Researcher: The target is the insertion element IS150 protein InsJ-like helix-turn-helix domain-containing protein from Nostocales: MTHEANQFQDFESYNVNNGKFLTPFQRKVLLKALQTHLQPEYRRRIEVMLLADRGKSQTHICEILGCSYHMARYWIGVAKAGLAHKWQSVGRIV

The starting binder is a nanobody: EVQLVESGGGLVQAGDSLRLSCTASGRTLDDYAVAWFRQAPGKEREFVSVITIILRTTDYADSVRGRFSISADSAKNTVYLQMNSLKPEDTAVYYCAVSSSYRRSLLRRPESYSHWGQGTQVTVSS

Structure prediction before any mutation:
């Protein structure tokens, strides 16, 4: 008995993600930033946002990157709010 | 199921260049970390280079940094390893491999890779 197709089902609807919420400019800037030497935390924020933009679920992103659930959830939210440019912020953004 | 075929190996002279290809079938490489490893006679398999296609990030072993360049062509489902300024110590069988993890601490470890090609021989004479 196979499970229903290719869905990352869980108890929260926000764990299902269609992606494509970054503008082409935002995506290009984030991809370019990854080419530089970044502090590990800043790198992870960018990676979360880019993976989510490609349609990866929060659960899948945590598996891919080995990052915490709360960190991934937060930065997916930042990206969806159109605030991807704030990846170097120290305090709360949203 | 992803299947990987390497090509482009051969016998060359020190100082020459060579380009290896790793072509995938069954699945797109876009969702994987794709790496090259090499194994010289009597030695353990060692990390050479890795690319994450979605993130466009690369990493290289210190012994090849500045001489080798990894790239991808998603339309051809192929990853390349451009090897310049080849040395006799680059002689090895070169393998491509894929991983579903992007964790940087794991990508240099052969144990993190789920599928491997058959390998292509590179021999560099002095």
């Amino acid at each position: 008995m196979t499970h229903e197709a290719n869905q990352f089902q869980d108890f929260e609807s926000y764990n299902v993600n269609n992606g494509k919420f970054l503008t082409p400019f935002q995506r290009k800037v984030l991809l370019k930033a990854l080419q530089t030497h970044l502090q590990p935390e800043y790198r992870r924020r960018i990676e979360v946002m880019l993976l989510a933009d490609r349609g990866k679920s929060q659960t899948h992103i945590c598996e891919i990157l080995g990052c915490s659930y709360h960190m991934a959830r937060y930065w997916i939210g930042v990206a969806k709010a159109g605030l991807a440019h704030k990846w170097q912020s120290v305090g709360r953004i949203v | 199921e992803v299947q990987l075929v390497e090509s482009g190996g051969g016998l060359v002279q020190a100082g020459d260049s060579l380009r290896l290809s790793c072509t995938a079938s069954g699945r797109t490489l876009d969702d994987y970390a794709v790496a090259w490893f090499r194994q010289a006679p009597g030695k353990e398999r060692e990390f050479v280079s890795v690319i994450t296609i979605i993130l466009r990030t690369t990493d290289y072993a210190d012994s090849v940094r500045g001489r080798f360049s990894i790239s991808a062509d998603s339309a051809k489902n192929t990853v390349y390893l451009q090897m310049n300024s080849l040395k006799p110590e680059d002689t090895a069988v070169y393998y491509c491999a894929v991983s579903s993890s992007y964790r940087r601490s794991l990508l240099r470890r052969p144990e993190s890779y789920s599928h491997w090609g058959q390998g292509t021989q590179v021999t560099v004479s002095s």

How does it sit?

Modeller: Every structure and outcome here is computed, with no binder made or assayed. Numbering is sequential along each chain.

In the binder's CDR2, Ile54 lies against target Leu51 and Arg54, while Leu55 nestles among Leu34, Glu47, Leu50 and Leu51, a largely hydrophobic helical patch. CDR3 covers target Ile64 through Gly66, and Asp31 in CDR1 forms a salt bridge with target Lys56. This design is our initial reference.

Researcher: Binder Arg56, in CDR2, rests on target Leu31 and has a backbone hydrogen bond with Gln35. What does R56L do?

Modeller: Predicted affinity decreases. Leucine keeps no steady contact, and binder Leu55 loses target Leu51. A new salt bridge from binder Asp30 to target Arg54 apparently cannot compensate.

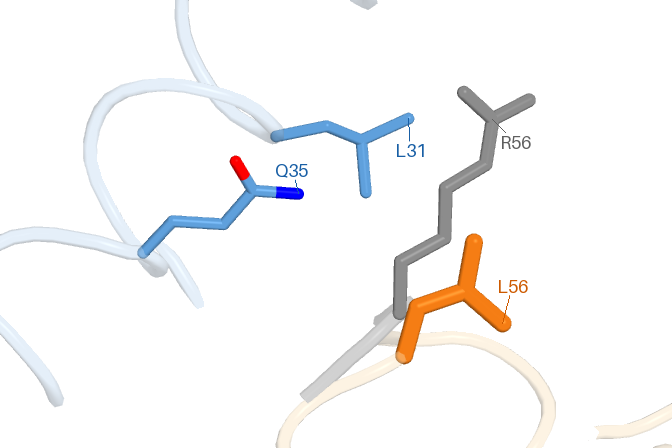
R56L beside target Leu31 and Gln35, with the old side chain gray, the new one orange and target residues blue. In every panel, a dashed line is a polar contact in that particular model; the text counts only contacts that most of the models share.

Researcher: Its neighbour Thr57 touches target Leu34. What about T57V?

Modeller: It is predicted to be damaging, and the binder cannot be placed reliably. Valine has threonine's shape without its hydroxyl, so that group may matter.

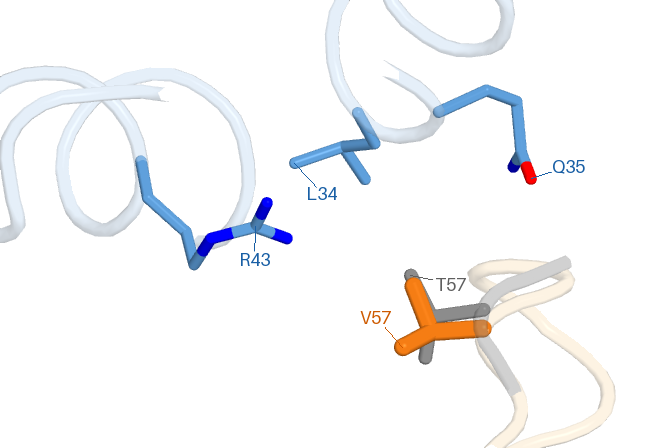
T57V with target Leu34, Gln35 and Arg43.

Researcher: In CDR3, Ser101 grazes target Ile64. How does S101L fare?

Modeller: Predicted affinity falls. Leucine only skims target Glu63 and Ile64, probably leaving its hydrophobic bulk exposed.

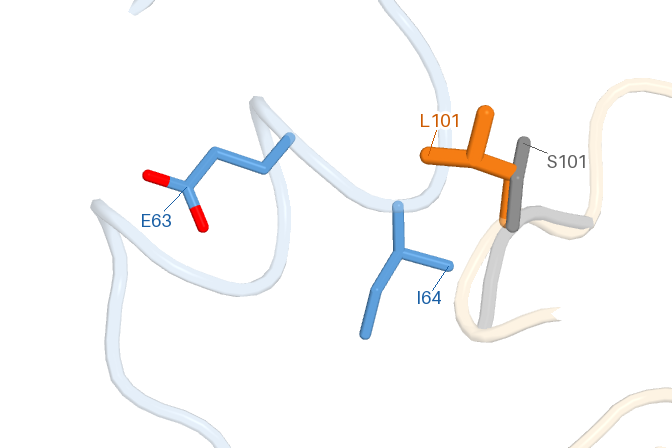
S101L with target Glu63 and Ile64.

Researcher: What if D31Y and T57L together replace the residues touching target Lys56 and Leu34?

Modeller: The pair is predicted to be severely damaging, with no dependable pose. Removing the charge that pairs with Lys56 is a plausible cost, but this step cannot separate the mutations.

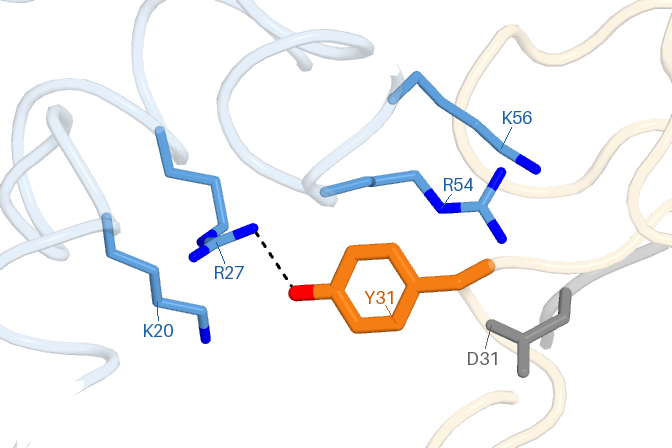
D31Y with target Lys20, Arg27, Arg54 and Lys56.

Researcher: Binder Leu55 occupies the helical patch, and Ser100 in CDR3 brushes target Ile64. What about L55Y with S100M?

Modeller: Predicted affinity decreases sharply, and the placement is uncertain. Burying tyrosine's hydroxyl among leucines could be costly, though methionine may contribute.

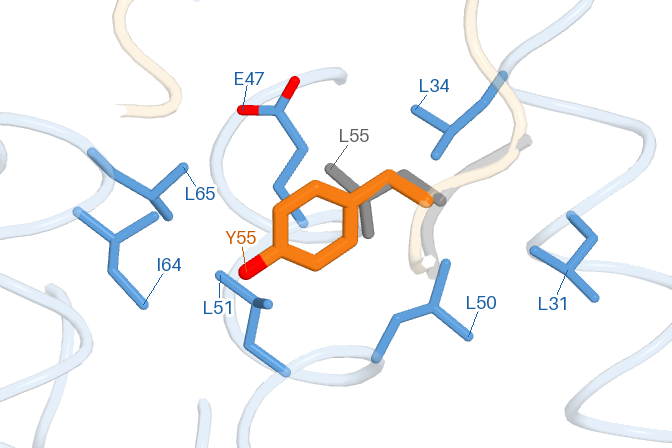
L55Y laid onto the earlier pose, with target residues including Leu34, Glu47, Leu50 and Leu51.

Researcher: Arg103 in CDR3 lies across target Leu65 and Gly66. What follows from R103L?

Modeller: A decrease in predicted affinity. Leucine makes only glancing contact with target Ile64 and Leu65, suggesting that arginine's reach matters.

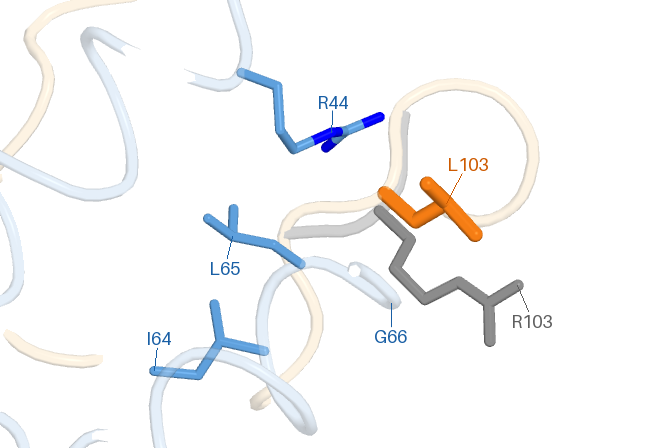
R103L with target Arg44, Ile64, Leu65 and Gly66.

Researcher: Back at binder Ser101, on the edge of target Ile64, what does S101T do?

Modeller: It is predicted to be advantageous and joins the reference. Threonine hydrogen-bonds to the backbone of Ile64. Its extra methyl group may hold the hydroxyl in a suitable orientation.

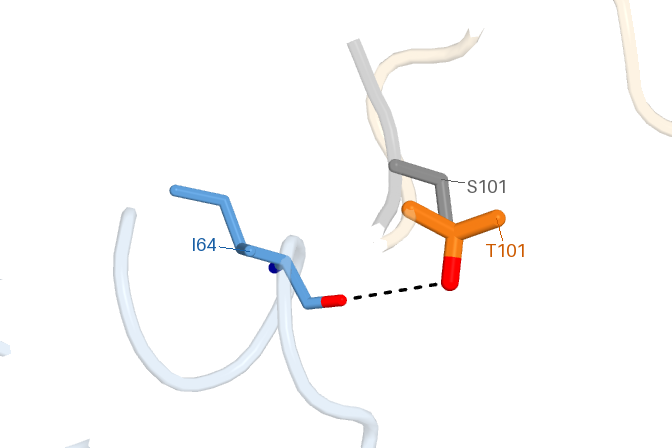
S101T with target Ile64.

Researcher: Binder Tyr102 contacts target Ile64 and Leu65, with a hydrogen bond between its backbone and that of Ile64. And Y102L?

Modeller: Predicted affinity decreases. The backbone bond and Ile64 packing survive, but the smaller side chain loses Leu65, which probably accounts for the drop.

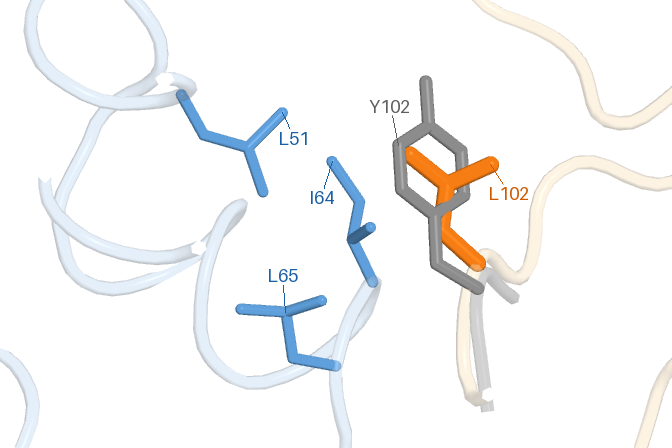
Y102L with target Leu51, Ile64 and Leu65.

Researcher: Binder Arg56 engages target Leu31 and Gln35, while Thr101 bonds to Ile64. How do R56V and T101M fare together?

Modeller: They are predicted to be very damaging. No trustworthy pose emerges, though altering contacts in both loops could weaken the grip on both patches.

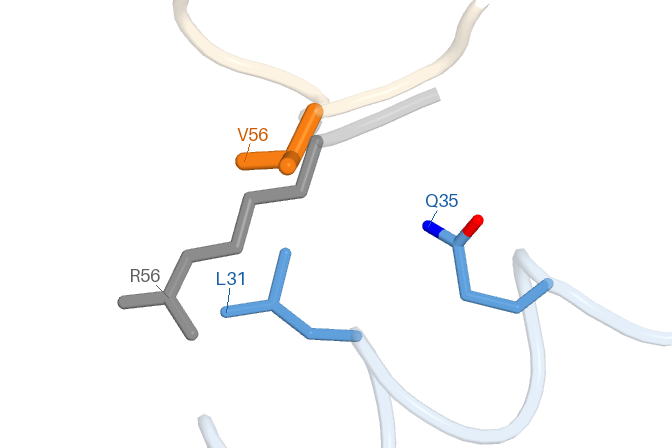
R56V with target Leu31 and Gln35.

Researcher: Asp30 in CDR1 just reaches target Arg54. What happens with D30W?

Modeller: Predicted affinity goes down. Tryptophan lies against Arg54, but the pose shifts and binder Ile54 loses that same residue. The new contact seems to displace an existing one.

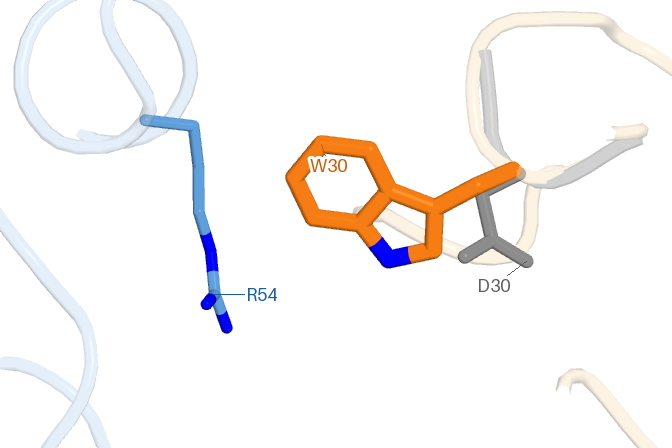
D30W with target Arg54, the old binder laid onto the new pose.

Researcher: What about R56Y, at the contact with target Leu31 and Gln35, plus S100M, where serine skims Ile64?

Modeller: This step is predicted to be damaging. Tyrosine retains the backbone bond to Gln35 but loses Leu31, methionine hardly reaches Ile64, and binder Tyr102 loses target Leu65. Reduced packing is the likely cost, from either mutation or both.

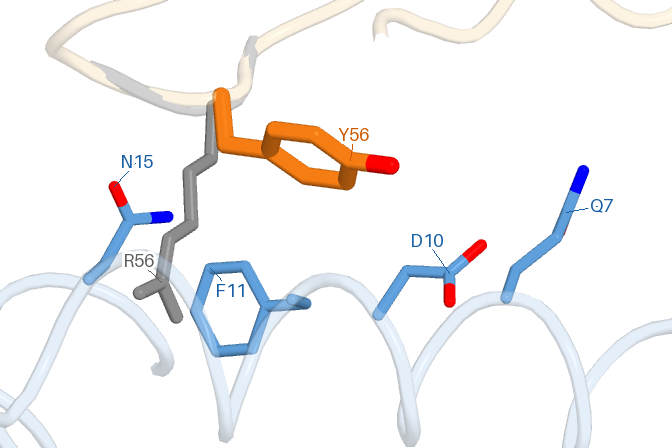
R56Y with target Gln7, Asp10, Phe11 and Asn15, the old binder laid onto the new pose.

Researcher: And T101M alone, replacing the threonine bonded to target Ile64?

Modeller: Predicted affinity decreases. Methionine merely brushes target Glu63 and Ile64, the hydrogen bond disappears, and binder Tyr102 loses target Leu65. Together with S101L, this suggests a site suited to a small hydroxyl-bearing residue.

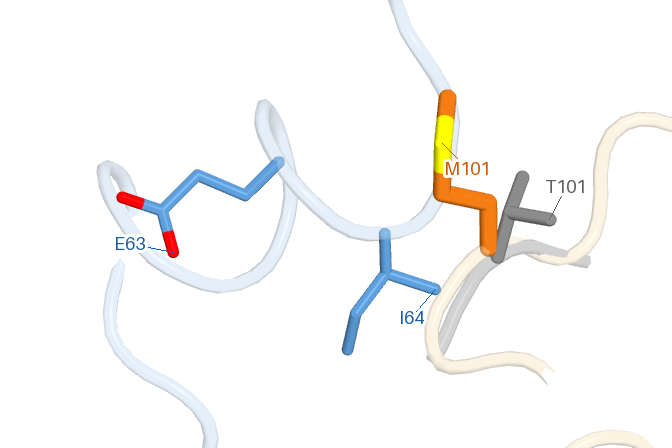
T101M with target Glu63 and Ile64.

Researcher: Binder Leu55 now touches target Leu34, Glu47 and Leu50, and Thr101 bonds to Ile64. What do L55Y and T101V give?

Modeller: A large decrease in predicted affinity, without a reliable pose. Both pairs containing L55Y fare badly, casting suspicion on tyrosine, but valine also removes the bonding hydroxyl.

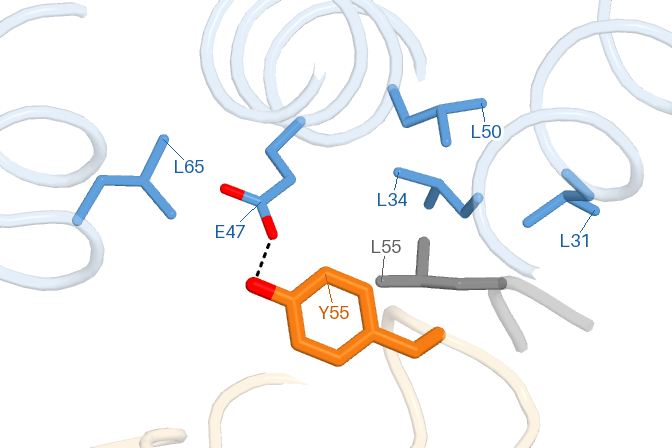
L55Y with target Leu31, Leu34, Glu47, Leu50 and Leu65.

Researcher: Binder Asp30 grazes target Arg54, and Thr57 meets Leu34. How about D30Q with T57L?

Modeller: The combination is predicted to be damaging. Glutamine hydrogen-bonds to Arg54 and leucine still meets Leu34, so the contacts do not explain the result.

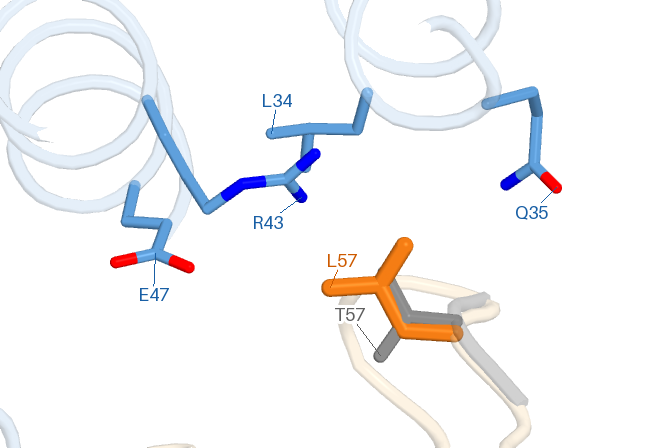
T57L with target Leu34, Gln35, Arg43 and Glu47.

Researcher: Ile53 in CDR2 has no consistent contact with the target. What does I53Q do?

Modeller: Predicted affinity increases, so the reference now carries I53Q and S101T. Glutamine makes no lasting contact either, but binder Asp31 gains a salt bridge to target Arg54, while Tyr102 loses target Leu65. The benefit is presumably indirect, perhaps through loop positioning.

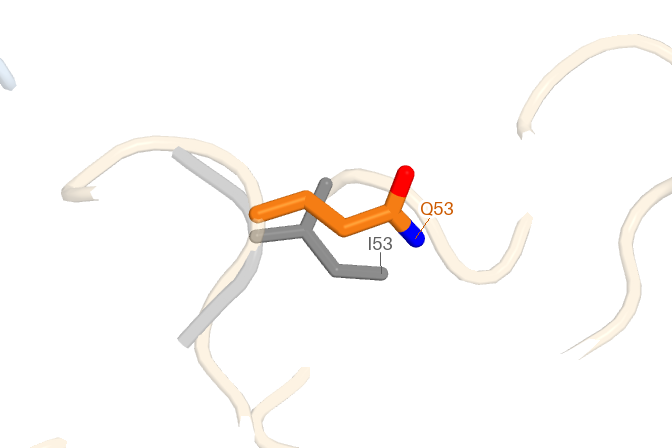
I53Q, with no target residue near enough to draw.

Researcher: Binder Ser100 lightly touches target Ile64. What about S100L?

Modeller: It is predicted to be damaging. Leucine only grazes target Phe8 and Ile64, apparently finding no pocket to fill.

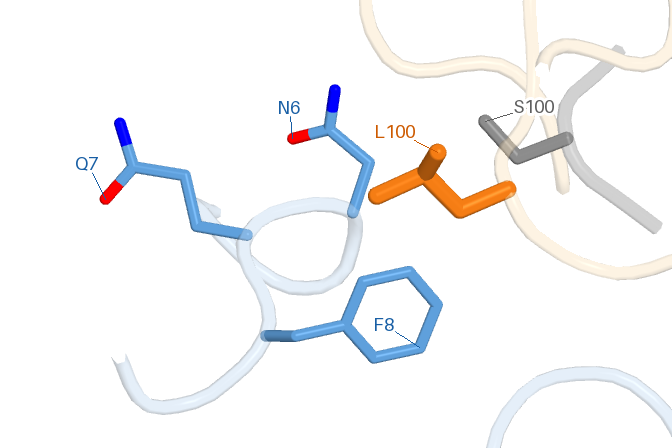
S100L with target Asn6, Gln7 and Phe8.

Researcher: Binder Leu55 contacts target Leu34, Glu47 and Leu50. Tyr102 now rests on target Leu51 and Ile64, keeping its backbone bond. What happens with L55F and Y102L?

Modeller: Predicted affinity increases, and both enter the reference. Phenylalanine keeps the old contacts and adds target Leu51 and Leu65, while Leu102 retains the bond and packing with Ile64. Elsewhere, binder Asp30 loses a salt bridge to target Arg54, and Thr57 loses Leu34.

Since Y102L alone lowers predicted affinity in an earlier reference, fuller packing by phenylalanine is a plausible explanation. However, L55F never appears alone, and the two may depend on each other.

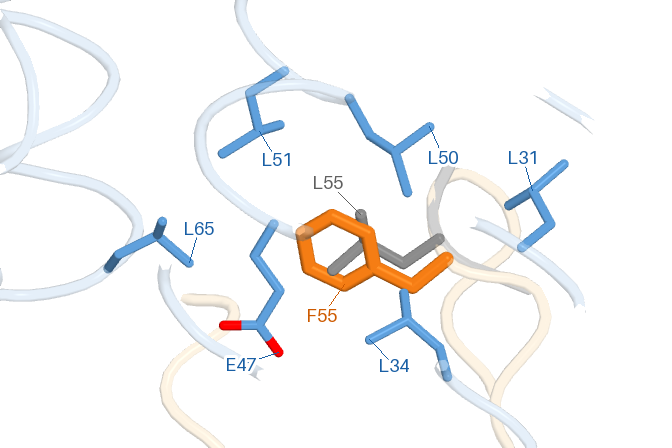
L55F with target Leu31, Leu34, Glu47, Leu50, Leu51 and Leu65.

Researcher: Which design comes out best overall?

Modeller: The one carrying I53Q, L55F, S101T and Y102L, which has a confidently modelled interface and far higher predicted affinity than the start: EVQLVESGGGLVQAGDSLRLSCTASGRTLDDYAVAWFRQAPGKEREFVSVITQIFRTTDYADSVRGRFSISADSAKNTVYLQMNSLKPEDTAVYYCAVSSTLRRSLLRRPESYSHWGQGTQVTVSS

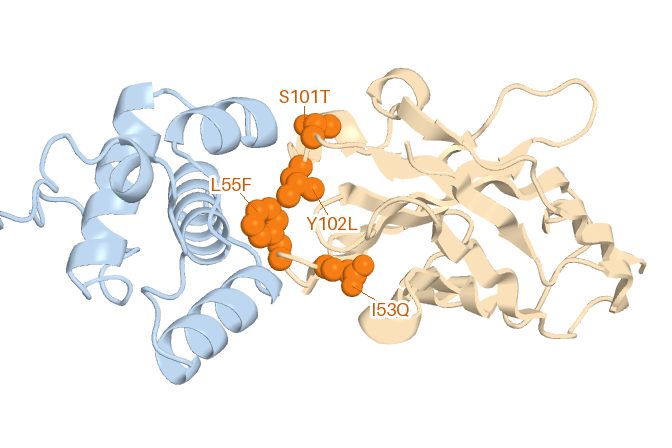
The final complex, with the target pale blue, the binder pale orange and side chains differing from the start as orange spheres.

Researcher: What does this target want from a binder?

Modeller: The predictions favor hydrophobic CDR2 residues against the target's helices, with Ile54 on Leu51 and Arg54, and Phe55 reaching from Leu34 to Leu65. Alongside, they favor keeping binder Arg56 and Thr57, with polar glutamine at 53. In CDR1, acidic Asp31 complements target Arg54 and Lys56.

In CDR3, they favor hydrogen bonds to the backbone of target Ile64, from Thr101 and the backbone at 102, followed by a long Arg103 over target Leu65 and Gly66. Leucine at 102 is supported only alongside Phe55.

They disfavor bulky hydrophobic residues at binder positions 30, 100 and 101, and leucine in place of arginine at 56 or 103. Tyrosine at 55 also looks risky, though it appears only in pairs. Added hydrophobic bulk seems useful where the target can bury it, while the edges of the interface are better left polar.